The target was a bacterial DUF4258 domain-containing protein.

Target sequence: MVHRFTEHALRVLEERNILREWVELTIAEPDYEETKPDGTRHYIRSIEAYGSRYLRVVVNERSEPPKIVTVFFDRRVSRRSR

Starting antibody Fv, numbered sequentially along each chain: VH: EVQLQQSGAELVRPGASVKLSCTTSGFDITDFMIHWVKQRPEQGLEWIGRLFANIGTAKYDPKFQGKATITVDTSSNTAYLHLSSLTSEDTAVYYCDGQVLFSPMDYWGPGTSVTVSS VL: DIVMTQSPSSLTVTTGEKVTMTCKSSQSLLLSGLKKNYLTWYQQKPGQSPKLLIYWASTRYSGVPDRFTGSGSGTDFTLSISGVQAEDLAVYYCQNTLGWGGTFGAGTKLELK

Folding the sequences together gives this model.
Amino acid sequence: MVHRFTEHALRVLEERNILREWVELTIAEPDYEETKPDGTRHYIRSIEAYGSRYLRVVVNERSEPPKIVTVFFDRRVSRRSR
Amino acid sequence: EVQLQQSGAELVRPGASVKLSCTTSGFDITDFMIHWVKQRPEQGLEWIGRLFANIGTAKYDPKFQGKATITVDTSSNTAYLHLSSLTSEDTAVYYCDGQVLFSPMDYWGPGTSVTVSS
Amino acid sequence: DIVMTQSPSSLTVTTGEKVTMTCKSSQSLLLSGLKKNYLTWYQQKPGQSPKLLIYWASTRYSGVPDRFTGSGSGTDFTLSISGVQAEDLAVYYCQNTLGWGGTFGAGTKLELK
Repeated sequence: MVHRFTEHALRVLEERNILREWVELTIAEPDYEETKPDGTRHYIRSIEAYGSRYLRVVVNERSEPPKIVTVFFDRRVSRRSR
Repeated sequence: EVQLQQSGAELVRPGASVKLSCTTSGFDITDFMIHWVKQRPEQGLEWIGRLFANIGTAKYDPKFQGKATITVDTSSNTAYLHLSSLTSEDTAVYYCDGQVLFSPMDYWGPGTSVTVSS
Repeated sequence: DIVMTQSPSSLTVTTGEKVTMTCKSSQSLLLSGLKKNYLTWYQQKPGQSPKLLIYWASTRYSGVPDRFTGSGSGTDFTLSISGVQAEDLAVYYCQNTLGWGGTFGAGTKLELK
């Protein structure tokens, strides 16, 4: 699957040292998926290699190819998930 | 057809600096992650660092911190490798390798020979 | 900080023979959730730039003959060439491709008798 990255997504990847394989894992094998009213698709996955924190990958799937808009570790998911 | 072109051979003195170029054609450089790779005569490949060309940021192997600086001019589709304080250990061929993110697409430049001689 | 160790450092064979070389990493390159090993093989013929040969440990790049086979998982990887041909004279490098870049092994030089 081919994805592009926004400038913002690349800056976050760089600044937060988010690894390529964590993003690929989250998109391919998410724990949770959501479609938001703005049309973005959110993929959410626990990353065992980083303390089982939840990574959220936000994708604009209307673009061709799909575009990763942002990525971040979402502390809200760990508070909601049981 | 995607190609990477590299600047010509350099003969330089110890202590000088050199700036090598890698120009993409057939593809916008902003879609690439550009790697720079060093190969000393009859030696193996050493990863220097890589550039996210779209945002112009680079990260380096610790061995090359302070030695190498990677930059880009997206308007000319050209990435650069700057090497400072040259010594005989810097005599090598320097390759650029363009990879499209989340794609198996991988393109190598022909290499630029740098010779550091006193 | 991942160290890649290739062996042997060189091989001399005749055309038609099967060749096997290994690459070991100091840490696992397996992403178990995807069952994907972030290990790449390159071929560098004399006087040429490296070329991508195999990615994800076992996937041949476009145009690579099927006599080239990558295998292994985790920390131990193998490149095999069945029926070596004269154009296979090269140095073969493995690379850790976890993250956004990574280290190379020292290479295995393939020579023909």

All structures and outcomes described here came from computational predictions, and no affinity was measured.

The first variant changed VH Val100 to Tyr in CDR-H3, and predicted affinity was higher than for the starting design. Neither side chain held a steady contact with the target, so direct contacts did not explain the gain. The larger ring may have acted by adjusting nearby loops: the backbone of VH Leu101 gained a hydrogen bond to target Arg20, and VL Trp100 reached target Phe5. This variant became the parent for the next mutation.

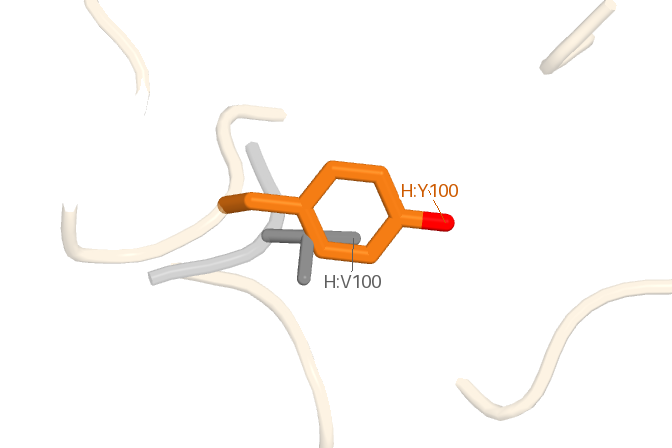
VH Val100 to Tyr, with the old side chain in gray and the new in orange; target residues, blue in these close-ups, are too distant to appear here. In every panel, a dashed line is a polar contact in that particular model; the discussion ignores those that don't recur across predictions.

Mutating VH Met33 to Leu in CDR-H1 left predicted affinity about the same. Both residues only grazed target Arg20, suggesting that the choice between these similar hydrophobic side chains mattered little. The parent kept methionine.

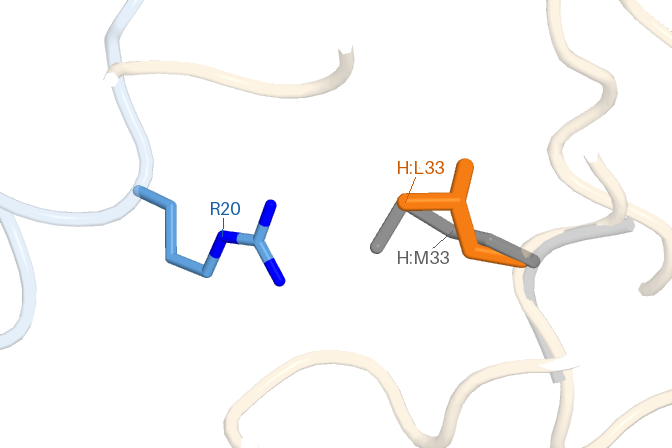
VH Met33 to Leu beside target Arg20.

With VH Leu101 to Ala in CDR-H3, predicted affinity was much lower. Alanine still touched target Phe5 and kept the backbone hydrogen bond to target Arg20, so the local contacts did not account for the drop. A methyl group probably filled the hydrophobic space less well than leucine, and farther away VH Thr57 and Lys59 lost contacts with target Glu14. Leucine stayed.

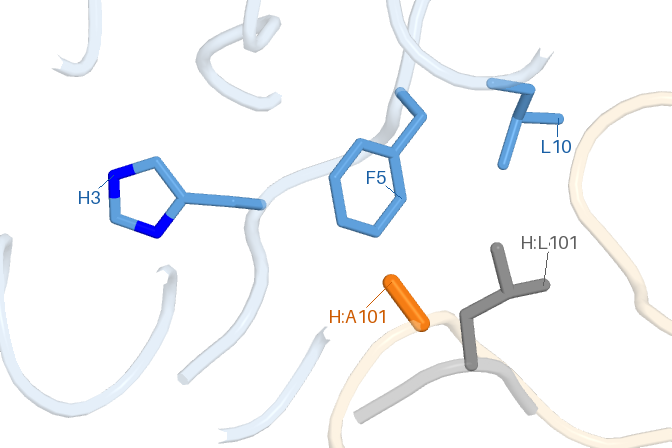
VH Leu101 to Ala with target His3, Phe5 and Leu10.

VL Leu34 to Arg, in CDR-L1, lowered predicted affinity sharply. Leucine had rested against target Glu24 and Leu25, whereas the variant could not be placed reliably on the target, leaving its contacts unknown. Arginine might seem suited to the nearby glutamates, but losing a hydrophobic partner for target Leu25 may have outweighed any attraction. The mutation was dropped.

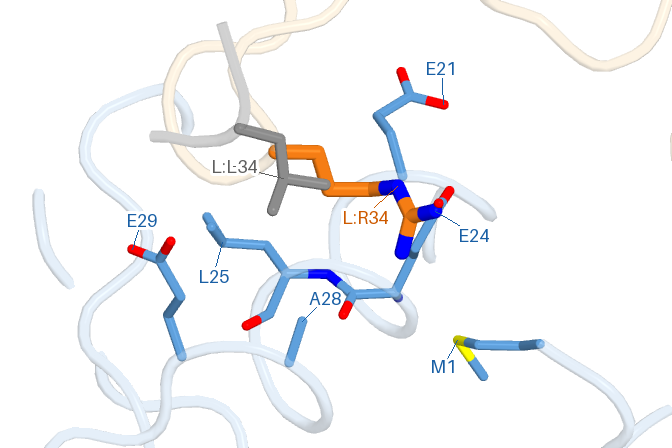
VL Leu34 to Arg, overlaid on the parent's pose, near target Glu21, Glu24, Leu25, Ala28 and Glu29.

Changing VH Ala58 to Arg in CDR-H2 gave a far lower predicted affinity. Alanine had made only marginal contact with target Glu14, and the variant had no dependable binding pose to interpret. One possibility was that the long, charged side chain disturbed the loop that presented VH Thr57 and Lys59 to that glutamate. Alanine was retained.

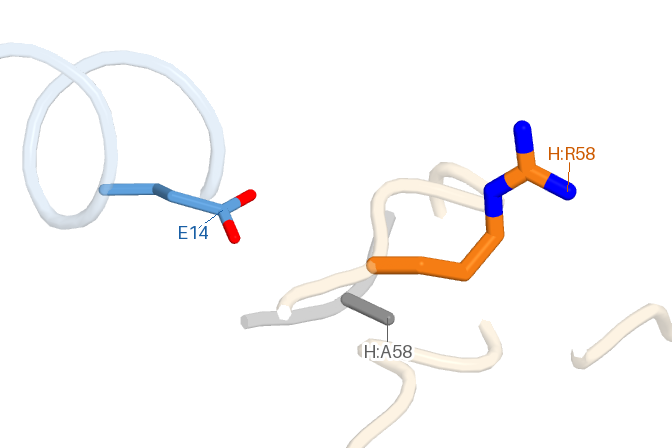
VH Ala58 to Arg near target Glu14.

In the same loop, VH Thr57 to Ser raised predicted affinity. Serine preserved both the hydrogen bond and the close fit to target Glu14, while VH Lys59 gained a salt bridge to the same residue. Removing threonine's methyl group may have let these polar groups settle better around the carboxylate. Although VH Leu101 lost its backbone hydrogen bond to target Arg20, this variant became the parent, now carrying VH Tyr100 and Ser57.

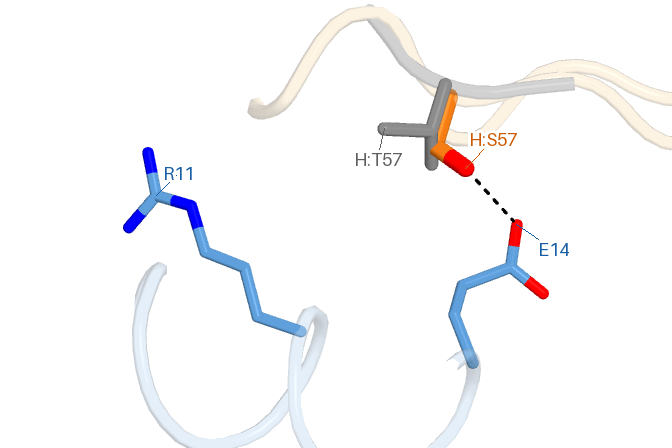
VH Thr57 to Ser with target Arg11 and Glu14.

The next variant took VH Phe102 to Leu in CDR-H3, and its predicted affinity was higher. Phenylalanine had lain against target Met1, His3, Phe5, Arg20, Val23, Glu24 and Ile68; of these, leucine kept His3, Phe5, Val23 and Glu24. Meanwhile, VH Tyr100 reached target Val2, and VH Asp31 fitted against target Arg4. The smaller hydrophobic residue may have allowed its neighbours to sit better, even though it touched less of the target itself. It joined the two earlier mutations in the parent.

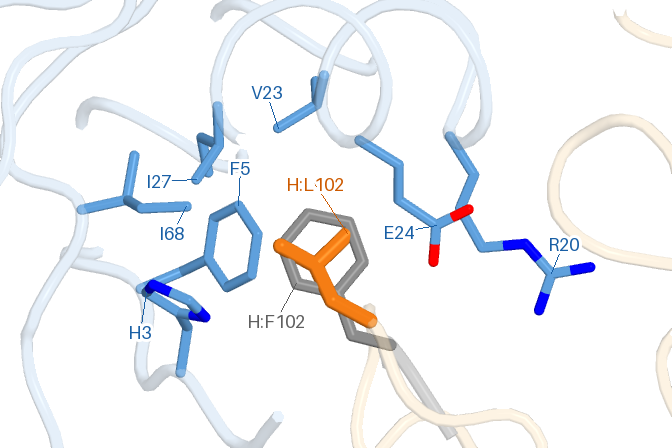
VH Phe102 to Leu among target His3, Phe5, Arg20, Val23, Glu24 and Ile68.

For VH Arg50 to Leu in CDR-H2, predicted affinity was much lower. Arginine had formed a salt bridge with target Glu14, while the shorter, uncharged leucine made no lasting target contact. VH Ser57 also lost its packing against that glutamate, and VH Lys59 its hydrogen bond to target Asn17. The arginine therefore appeared to support a wider polar network, and it was kept.

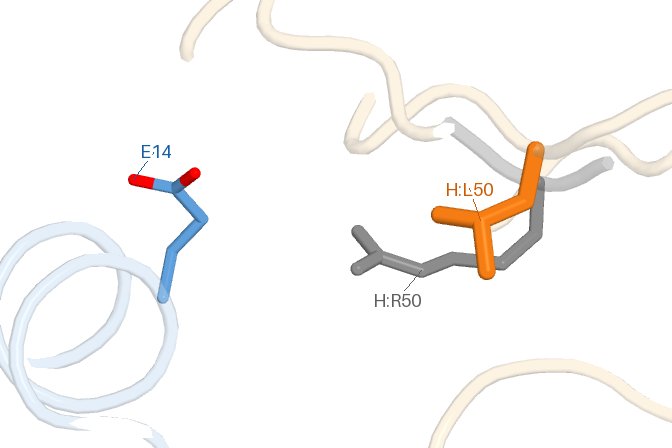
VH Arg50 to Leu facing target Glu14.

VL Tyr38 to Gly in CDR-L1 led to lower predicted affinity. Tyrosine had pressed against target Glu21 and Glu24 and formed a hydrogen bond to the latter. Glycine, having no side chain, replaced none of this, which probably explained the decline, though several VH contacts with target Glu14 and Asn17 also disappeared. The parent was unchanged.

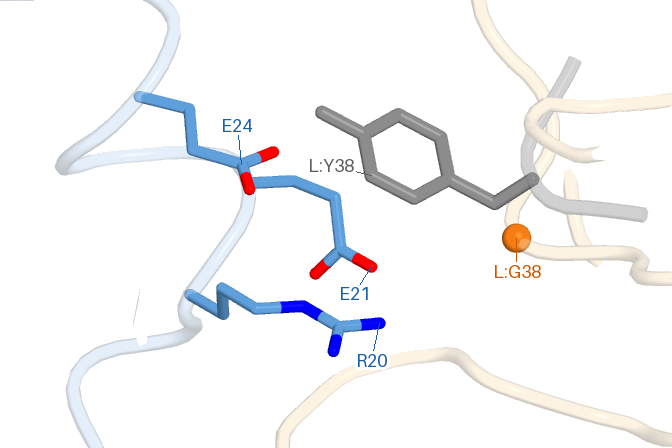
VL Tyr38 to Gly with target Arg20, Glu21 and Glu24.

Another variant changed VH Arg50 to Tyr, and predicted affinity came out far lower than the parent's. The salt bridge to target Glu14 gave way to a glancing contact, and VH Ser57 and Lys59 lost the same interactions as with leucine at this position. Since neither an aliphatic side chain nor a hydroxyl-bearing ring could substitute, arginine's charge and reach were probably what mattered. Arginine again stayed.

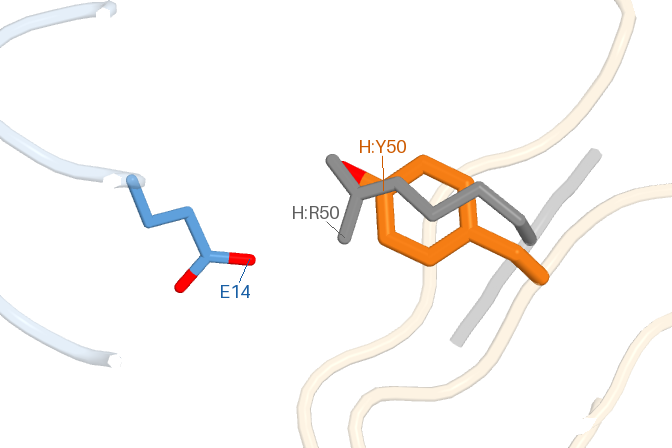
VH Arg50 to Tyr facing target Glu14.

Shortening VL Leu34 to Val lowered predicted affinity. Valine still met target Leu25 but no longer reached target Glu24. Hydrophobic character alone thus seemed insufficient here, with side-chain length also needed to span both residues. The mutation was not carried forward.

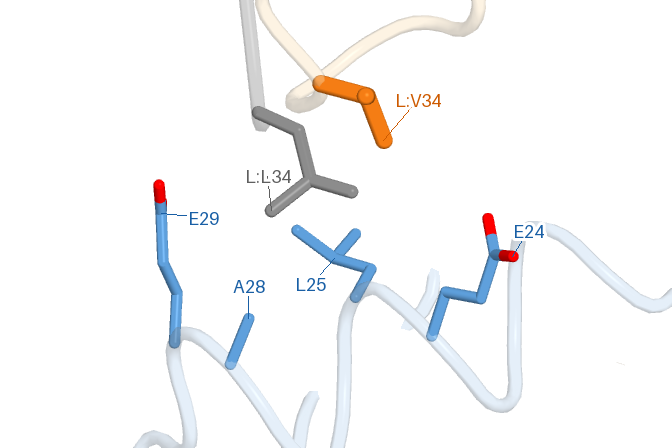
VL Leu34 to Val beside target Glu24, Leu25, Ala28 and Glu29.

After the mutation of VL Trp100 to Tyr in CDR-L3, predicted affinity was essentially unchanged. Tryptophan had covered target Leu13, Leu19 and Arg20 and made a hydrogen bond to the backbone of target Ile18. Tyrosine gave up target Leu13 but lay along target Ile18, Leu19 and Arg20, hydrogen bonding to the backbones of Ile18 and Arg20. Either aromatic ring, each bearing a hydrogen-bond donor, apparently served. The parent retained tryptophan.

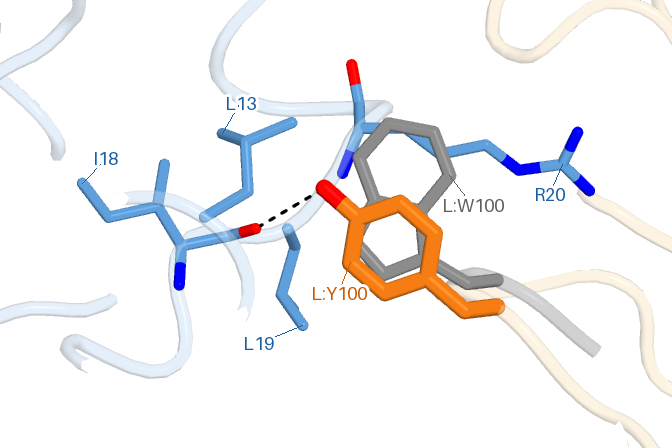
VL Trp100 to Tyr with target Leu13, Ile18, Leu19 and Arg20.

VL Gly33 to Lys in CDR-L1 made little difference to predicted affinity. Glycine had only skimmed target Leu25, Glu29 and Arg45. Lysine settled against target Leu25, and VL Lys36 gained a salt bridge to target Glu24, but the new positive charge sat close to target Arg45. Repulsion may have cancelled the benefit of the added contacts. Glycine remained.

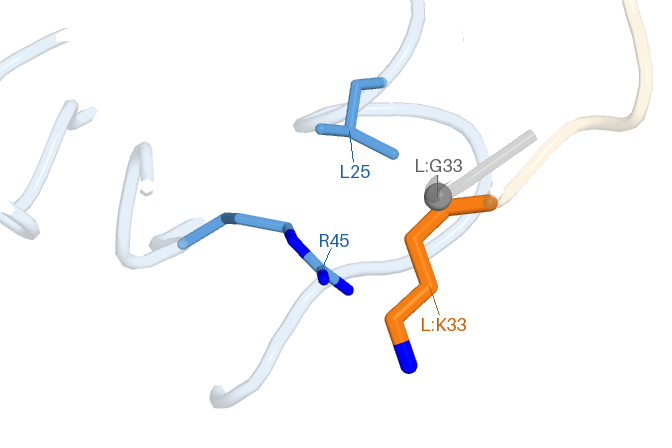
VL Gly33 to Lys near target Leu25 and Arg45.

Changing VH Leu102 to Arg made predicted affinity much lower. Leucine's contacts with target Phe5, Val23 and Glu24 vanished. Arginine lay against target His3 and Arg4, close to the latter's positive charge, and formed a main-chain hydrogen bond with target Met1. Lost hydrophobic packing together with charge repulsion was the likely cause, and the parent kept leucine.

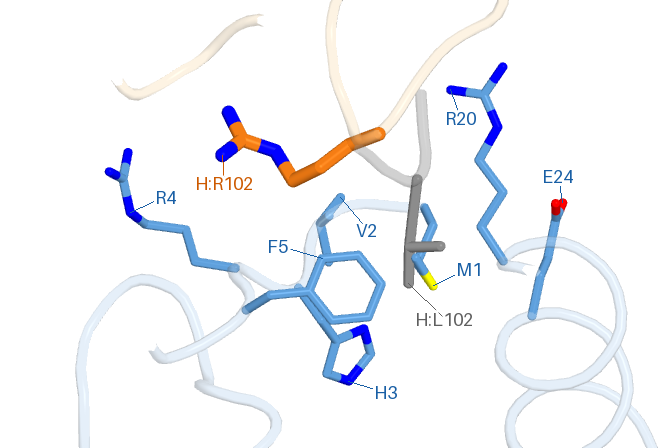
VH Leu102 to Arg among target Met1, His3, Arg4, Phe5, Arg20 and Glu24.

With VL Leu34 to Tyr, predicted affinity stayed about level with the parent's. Tyrosine preserved the contacts with target Glu24 and Leu25 and extended to target Ala28. Taken with the arginine and valine variants, this suggested that the position suited a sufficiently long, uncharged side chain but gained little from extra bulk. Leucine was left in place.

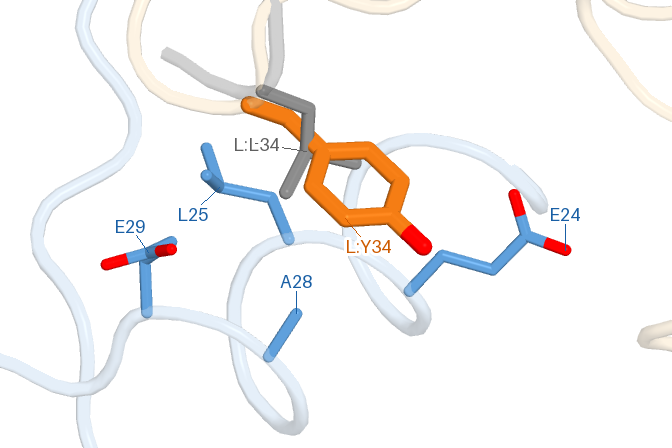
VL Leu34 to Tyr beside target Glu24, Leu25, Ala28 and Glu29.

The best design overall combined VH Thr57 to Ser, VH Val100 to Tyr and VH Phe102 to Leu. Its predicted affinity was far higher than that of the starting Fv, and its interface was modelled with confidence.

Final sequence: VH: EVQLQQSGAELVRPGASVKLSCTTSGFDITDFMIHWVKQRPEQGLEWIGRLFANIGSAKYDPKFQGKATITVDTSSNTAYLHLSSLTSEDTAVYYCDGQYLLSPMDYWGPGTSVTVSS VL: DIVMTQSPSSLTVTTGEKVTMTCKSSQSLLLSGLKKNYLTWYQQKPGQSPKLLIYWASTRYSGVPDRFTGSGSGTDFTLSISGVQAEDLAVYYCQNTLGWGGTFGAGTKLELK

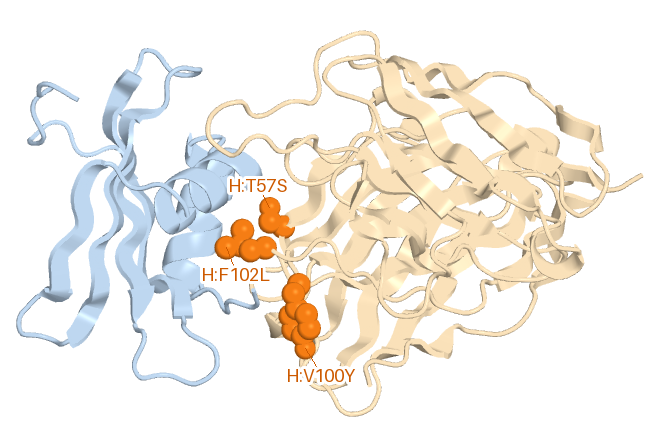
The whole final complex, with the target in pale blue, the Fv in pale orange and the side chains that differ from the start as orange spheres.

Against this target, the predictions favored a binder that surrounded target Glu14 with positive and polar groups: arginine at VH 50, a small hydroxyl-bearing serine at VH 57 and lysine at VH 59. Over the hydrophobic patch around target Phe5 and Val23, they favored leucine at VH 101 and 102, ahead of alanine at the first and of phenylalanine or arginine at the second. Tyrosine was preferred to valine at the adjacent VH 100.

Along the target helix bearing Glu21, Glu24 and Leu25, the predictions favored tyrosine at VL 38 and leucine or tyrosine at VL 34. Tryptophan or tyrosine at VL 100 supplied a ring and a hydrogen bond to the backbone of target Ile18. The modelled interface also included VH Asp31 paired with target Arg4, VH Phe52 and Ile55 against target Leu10, and CDR-L3 backbone hydrogen bonds to target Arg20 and Glu21, although no variant tested these directly.

The predictions argued against replacing VH Arg50 with a neutral residue, against shrinking VH Leu101, VL Leu34 or VL Tyr38, and against introducing arginine at VH 58, VH 102 or VL 34, even though each of those three positions lay near a target glutamate.